# Nanobody design against a BON domain-containing protein

The target is a BON domain-containing protein from Planctomycetota.

Target sequence: MTTASIDDIRPRAQAALASSPIYELRDLQVQDRSGVLLICGAVSSFYHKQLAQEVVRSVCKGIEVVNSIHVE

Starting nanobody, numbered sequentially along the chain: QVQLQESGGGLVQPGGSLRLSCAASGSIGNILYMGWYRQDPGKGRELVALIFSSGSIFYAGSVKGRFTISRDNAKNTVYLEMSSLKPEDTAVYYCNALVWTTDGILQAFWGQGTQVTVSS

All structures here are predictions, and every binding outcome is computed from their interfaces rather than measured.

## Round 1: S53A

The replacement S53A, in the nanobody's CDR2, leaves predicted affinity essentially unchanged. It removes a hydroxyl, but neither the starting design nor the variant settles into a reliable position on the target, so there are no contacts to compare. The starting sequence remains the working design.

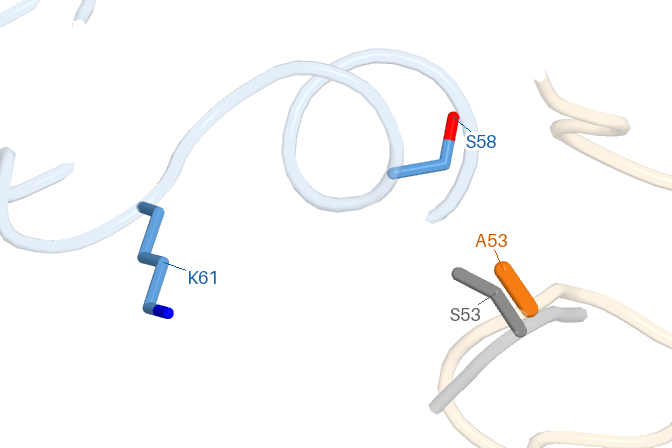
S53A near target Ser58 and Lys61, with the old side chain in gray, the new one in orange and target residues in blue. Each close-up shows one of several predicted models, with close polar atoms joined by dashes; the text follows the consensus of the predictions, so the two can differ.

## Round 2: N30R

Predicted affinity decreases with N30R in CDR1. A small neutral amide gives way to a long, positively charged side chain. The placement of the nanobody is uncertain both before and after, so no particular contact explains the drop. Asn30 stays.

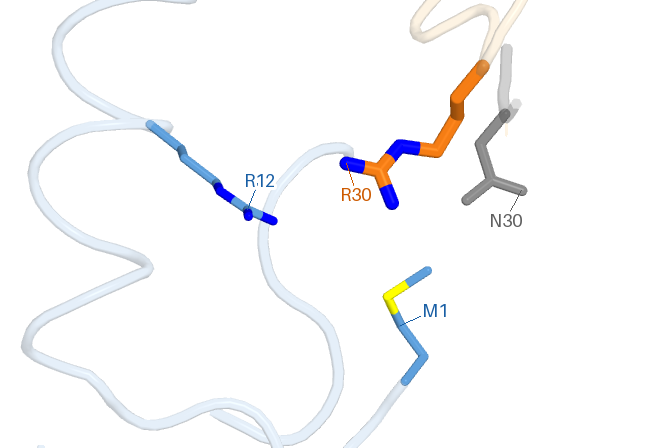
N30R with target Met1 and Arg12.

## Round 3: N30E

At the same position, N30E increases predicted affinity. The nanobody now takes up a well-defined position, with its Glu30 just within reach of target Arg12 and Lys61. Both are positively charged, which suggests that this patch welcomes a carboxylate and could also explain why arginine fares poorly. The contacts are faint, so general electrostatic attraction is a likelier reason than a specific bond. N30E enters the working design.

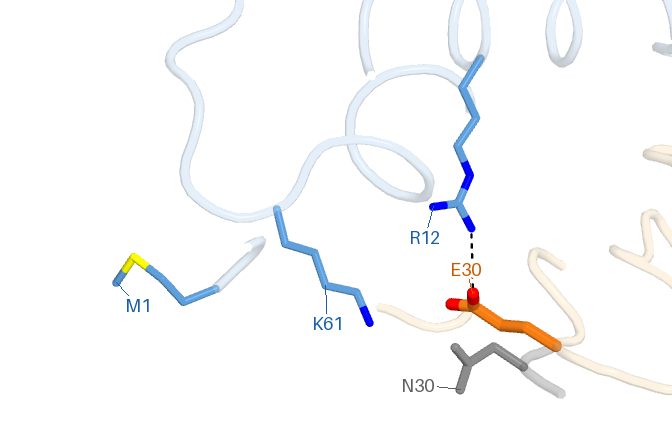
N30E with target Met1, Arg12 and Lys61.

## Round 4: N96F

N96F, at the base of CDR3, makes no appreciable difference to predicted affinity. Asn96 only grazes target Pro21, whereas the phenylalanine rests against it, as aromatic rings often do with proline. The nanobody's Tyr33 also gains a hydrogen bond to target Ser20 and packing against Pro21 and Val55. However, nanobody Phe52 loses its packing with target Leu51. The gains and the loss may offset each other, and the working design keeps Asn96.

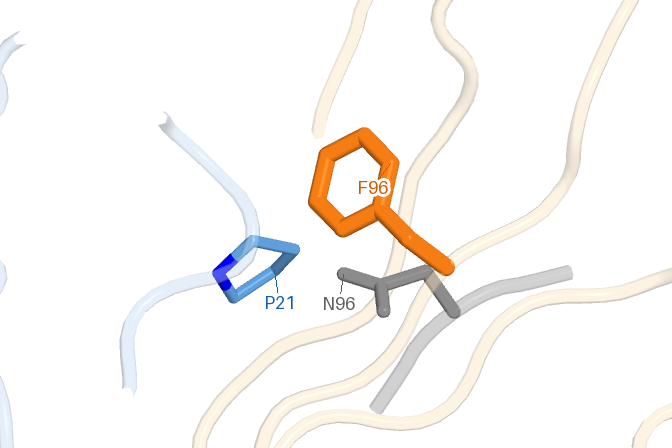
N96F with target Pro21.

## Round 5: S54D

With S54D in CDR2, predicted affinity decreases. The nanobody's Ser54 makes light contact with target Glu54, and with aspartate in its place the complex can no longer be modelled reliably. Repulsion between neighboring carboxylates is the probable cause: a serine hydroxyl can donate a hydrogen bond to glutamate, while a charged aspartate cannot. The serine is retained.

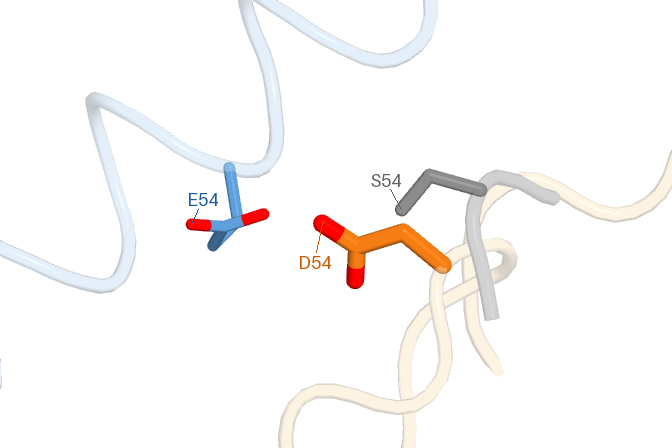
S54D with target Glu54.

## Round 6: L32Y

L32Y in CDR1 brings a large increase in predicted affinity. Leu32 merely brushes Ser58 and Val59 on a target helix. Tyr32 packs against both, and also reaches target Arg12 on another helix, lying against it and forming a hydrogen bond. Tyrosine seems well matched to this mixed surface, with a broad ring for the nonpolar atoms and a hydroxyl for the polar ones. The working design now carries N30E and L32Y.

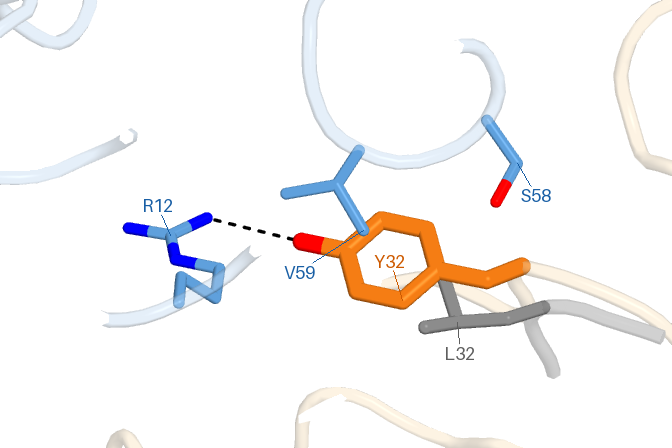
L32Y with target Arg12, Ser58 and Val59.

## Round 7: L98F

Predicted affinity decreases sharply when CDR3 receives L98F. Both side chains pack against target Ala16, but the surrounding contacts change. Nanobody Glu30 loses the salt bridge it makes with target Lys61 in the working design, and Tyr32 stops packing against target Arg12. Nanobody Leu106 trades target Ala15 for Arg12. The bulkier ring may shift the nanobody enough to disturb CDR1, so keeping the local contact is not sufficient. Leu98 stays.

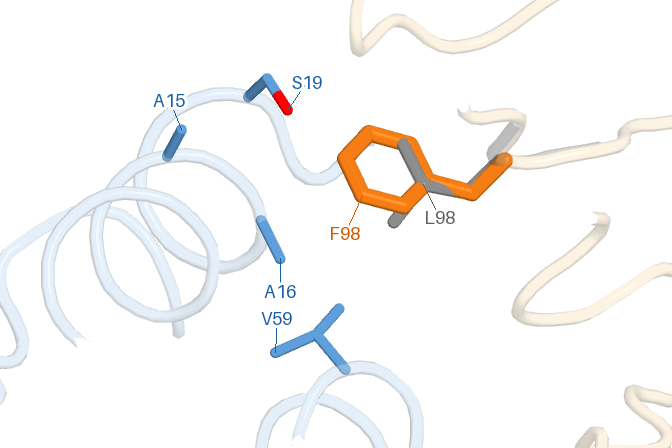
L98F with target Ala15, Ala16, Ser19 and Val59.

## Round 8: E30L

The replacement E30L causes a steep decrease in predicted affinity. The nanobody's Glu30 forms a salt bridge with target Lys61, which leucine cannot reproduce, and the variant has no dependable binding position. Glutamate is favored over asparagine, arginine and leucine here, pointing to negative charge as the useful property. The working design keeps it.

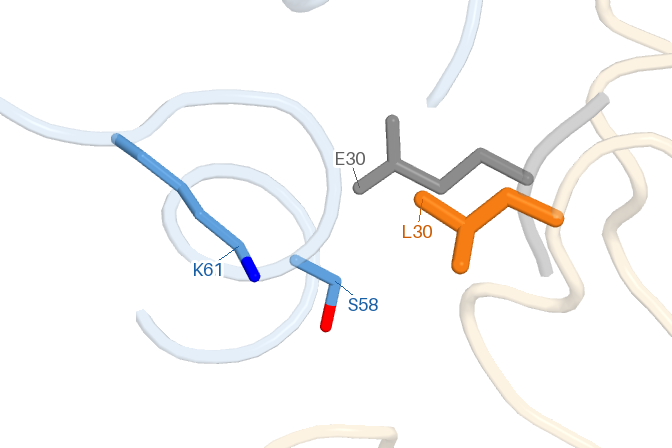
E30L with target Ser58 and Lys61.

## Round 9: Y33F

Y33F removes a single hydroxyl from CDR1, and predicted affinity decreases greatly. The ring packs against target Val55 in both versions. Next door, nanobody Tyr32 gains a backbone hydrogen bond to target Ser58 but loses its packing against Arg12. That packing is also lost with L98F, so it may matter, although the contacts do not show why the hydroxyl of Tyr33 is so important. Tyr33 is retained.

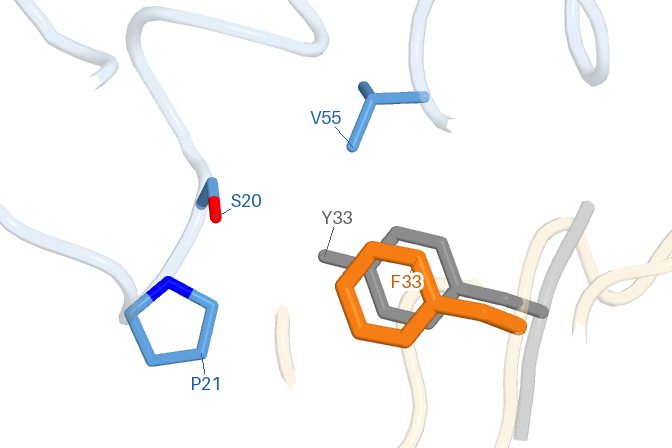
Y33F with target Ser20, Pro21 and Val55.

## Round 10: Y32F

A large decrease in predicted affinity follows Y32F. The nanobody's Tyr32 hydrogen-bonds to target Arg12 and packs against Arg12, Ser58 and Val59, whereas the phenylalanine variant cannot be placed with confidence. The two side chains differ only by the hydroxyl, so the benefit of L32Y probably depends on the hydrogen bond and not on aromatic bulk alone. The working design is unchanged.

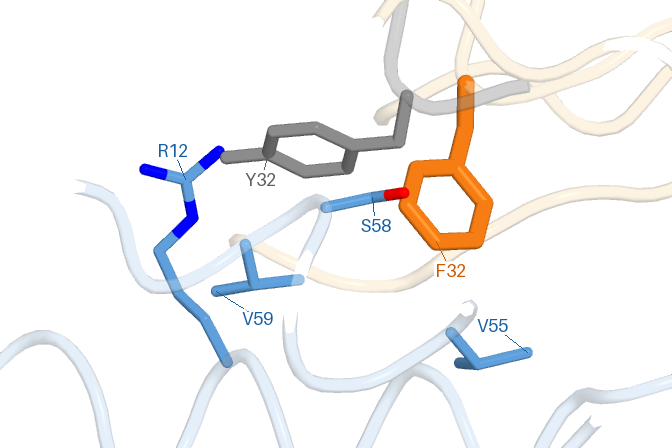
Y32F with target Arg12, Val55, Ser58 and Val59.

## Round 11: F58Y

F58Y adds a hydroxyl in CDR2 and decreases predicted affinity substantially. The nanobody's Phe58 lies along a target helix, against Tyr47, Gln50, Leu51 and Glu54. With tyrosine, the arrangement of the two proteins becomes uncertain. A ring this closely surrounded may have no room for a hydroxyl, or may bury it without a hydrogen-bond partner. Phe58 stays.

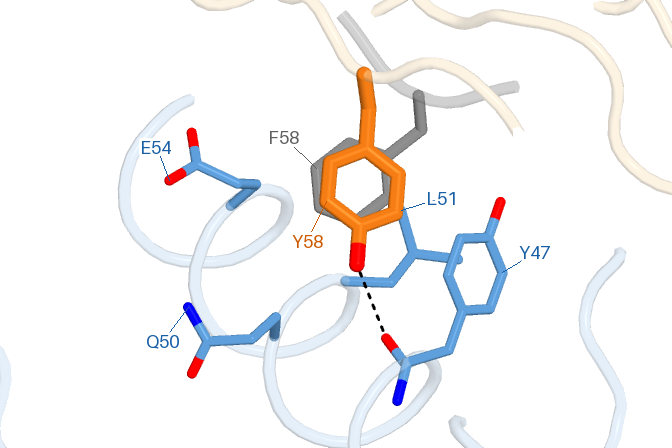
F58Y with target Tyr47, Gln50, Leu51 and Glu54.

## Round 12: A108V

Predicted affinity increases with A108V in CDR3. Ala108 hardly reaches target Ser19, while valine packs against it, presumably because its extra methyl groups close a small gap. Elsewhere, nanobody Ser53 gains a hydrogen bond to target Lys61 and nanobody Leu106 gains packing against target Arg12, suggesting that the wider interface settles more snugly. A108V joins N30E and L32Y in the working design.

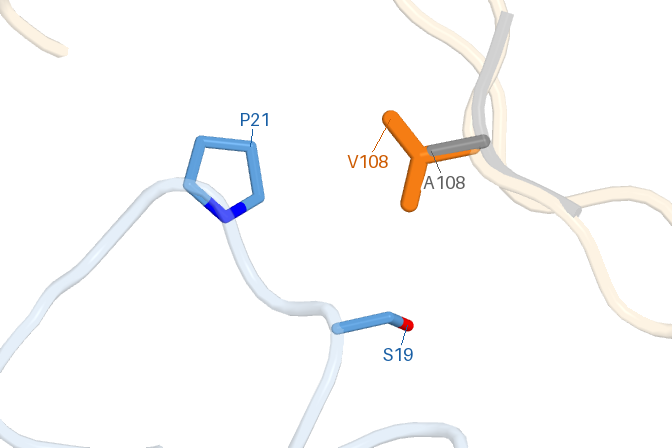
A108V with target Ser19 and Pro21.

## Round 13: F52W

With F52W in CDR2, predicted affinity decreases by a wide margin. The nanobody's Phe52 sits against target Leu51, Glu54 and Val55, on the same helix that Phe58 covers. The tryptophan variant yields no trustworthy model of the complex. Its double ring is probably too large for a space that phenylalanine already fills, and the replacement is dropped.

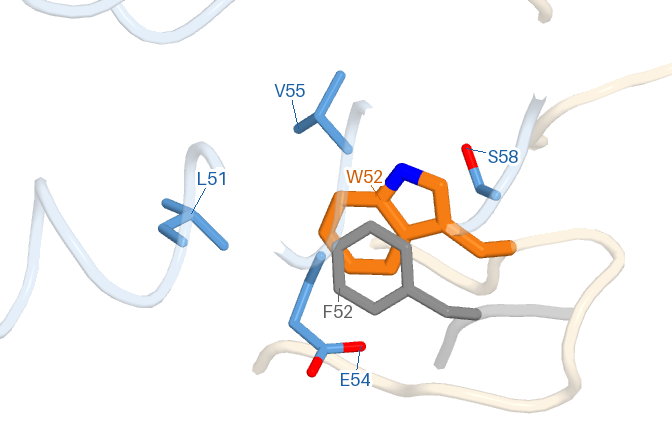
F52W with target Leu51, Glu54, Val55 and Ser58.

## Round 14: L98V

Shortening the CDR3 side chain with L98V decreases predicted affinity sharply. The nanobody's Leu98 packs against target Ala16, but valine leaves the binding position unresolved. It is still hydrophobic, yet it branches closer to the backbone and may fall short of the small alanine. Since the larger phenylalanine also fares badly, this site appears to select for size and shape. Leu98 is kept.

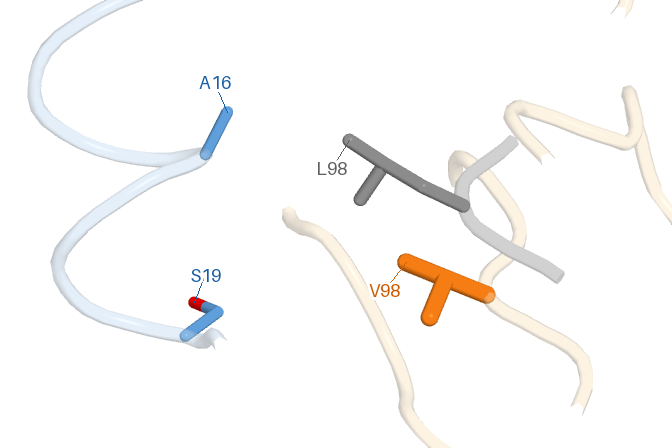
L98V with target Ala16 and Ser19.

## Round 15: Y33S

Y33S in CDR1 produces a large decrease in predicted affinity. In the current working design, Tyr33 only skims target Pro21 and Val55, yet with serine the nanobody has no well-defined placement. Neither a ring alone (phenylalanine) nor a hydroxyl on a short side chain (serine) can stand in for it. The whole tyrosine may help shape the binding surface, but its light contacts do not account for so large an effect. Tyr33 stays.

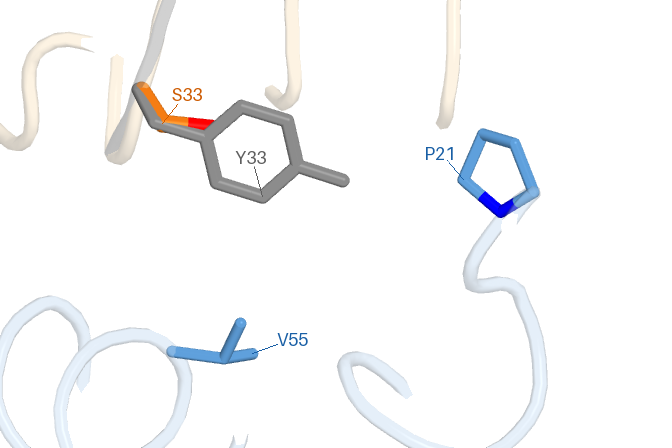
Y33S laid onto the earlier design's pose, with target Pro21 and Val55.

## Round 16: V108I

Predicted affinity holds about level with V108I in CDR3. Isoleucine preserves valine's packing against target Ser19 and extends to target Pro21. The added contact brings no clear benefit, which suggests that valine already fills the useful space and that there is some room to spare. The working design keeps Val108.

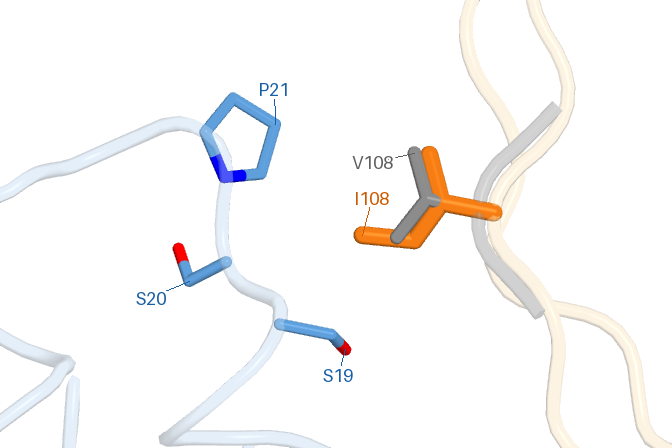
V108I with target Ser19, Ser20 and Pro21.

## Round 17: L98D

The replacement L98D decreases predicted affinity greatly. Leucine's nonpolar contact with target Ala16 gives way to a model too uncertain to interpret. Aspartate is shorter and charged, and burying its carboxylate against a methyl group would be costly. Together with phenylalanine and valine, it points to a need for a nonpolar side chain of leucine's dimensions. Leu98 remains.

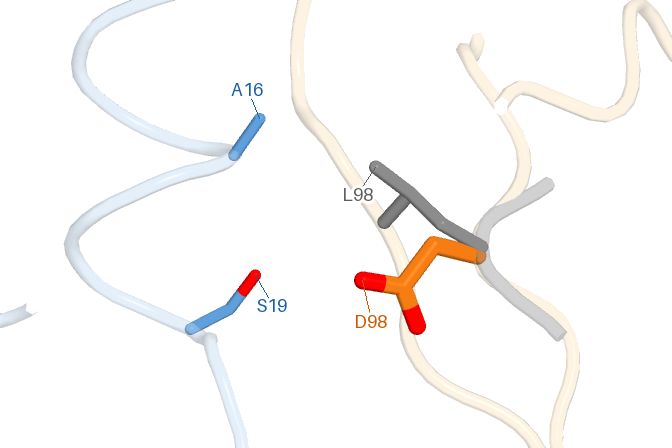
L98D laid onto the earlier design's pose, with target Ala16 and Ser19.

## The resulting design

The best design carries N30E, L32Y and A108V. Its predicted affinity is far higher than that of the starting nanobody, and its interface is modelled with confidence.

Final sequence: QVQLQESGGGLVQPGGSLRLSCAASGSIGEIYYMGWYRQDPGKGRELVALIFSSGSIFYAGSVKGRFTISRDNAKNTVYLEMSSLKPEDTAVYYCNALVWTTDGILQVFWGQGTQVTVSS

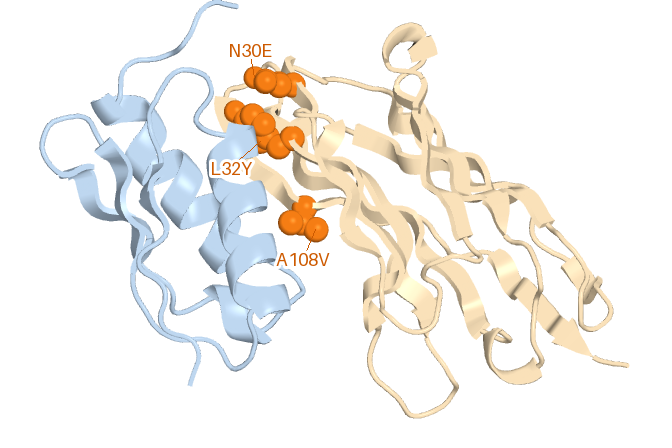
The whole final complex, with the target in pale blue, the nanobody in pale orange and the side chains that differ from the start as orange spheres.

## What this target wants from a binder

Around target Arg12 and Lys61, the predictions favor a negative charge and well-placed hydroxyls. Nanobody Glu30 forms a salt bridge with Lys61, and Ser53 hydrogen-bonds to the same lysine. Nanobody Tyr32 hydrogen-bonds to Arg12 while packing against it and target Ser58 and Val59. Tyrosine is also preferred at position 33, for less clear reasons.

Along the target helix from Tyr47 to Val55, the models favor phenylalanine at nanobody positions 52 and 58. Nanobody Ser54 and Ser56 supply neutral hydrogen-bond partners for target Glu54, while nanobody Leu47 and Tyr59 meet target Tyr47 through packing and a backbone hydrogen bond, respectively.

From target Arg12 to Ile22, the predicted preference is for closely fitted nonpolar side chains: leucine at nanobody position 98 against Ala16, and valine or isoleucine at 108 against Ser19. Nanobody Trp100 and Leu106 cover the Arg12 end of this stretch, and framework Tyr37 and Trp110 cover the Pro21 end, though none of these four was varied.

The predictions argue against arginine or leucine at nanobody position 30, an acid facing target Glu54, removing the hydroxyl at 32 or 33, enlarging the rings at 52 or 58, and changing the size or charge of Leu98. An extra contact with target Pro21, from position 96 or 108, is tolerated but does not by itself raise predicted affinity.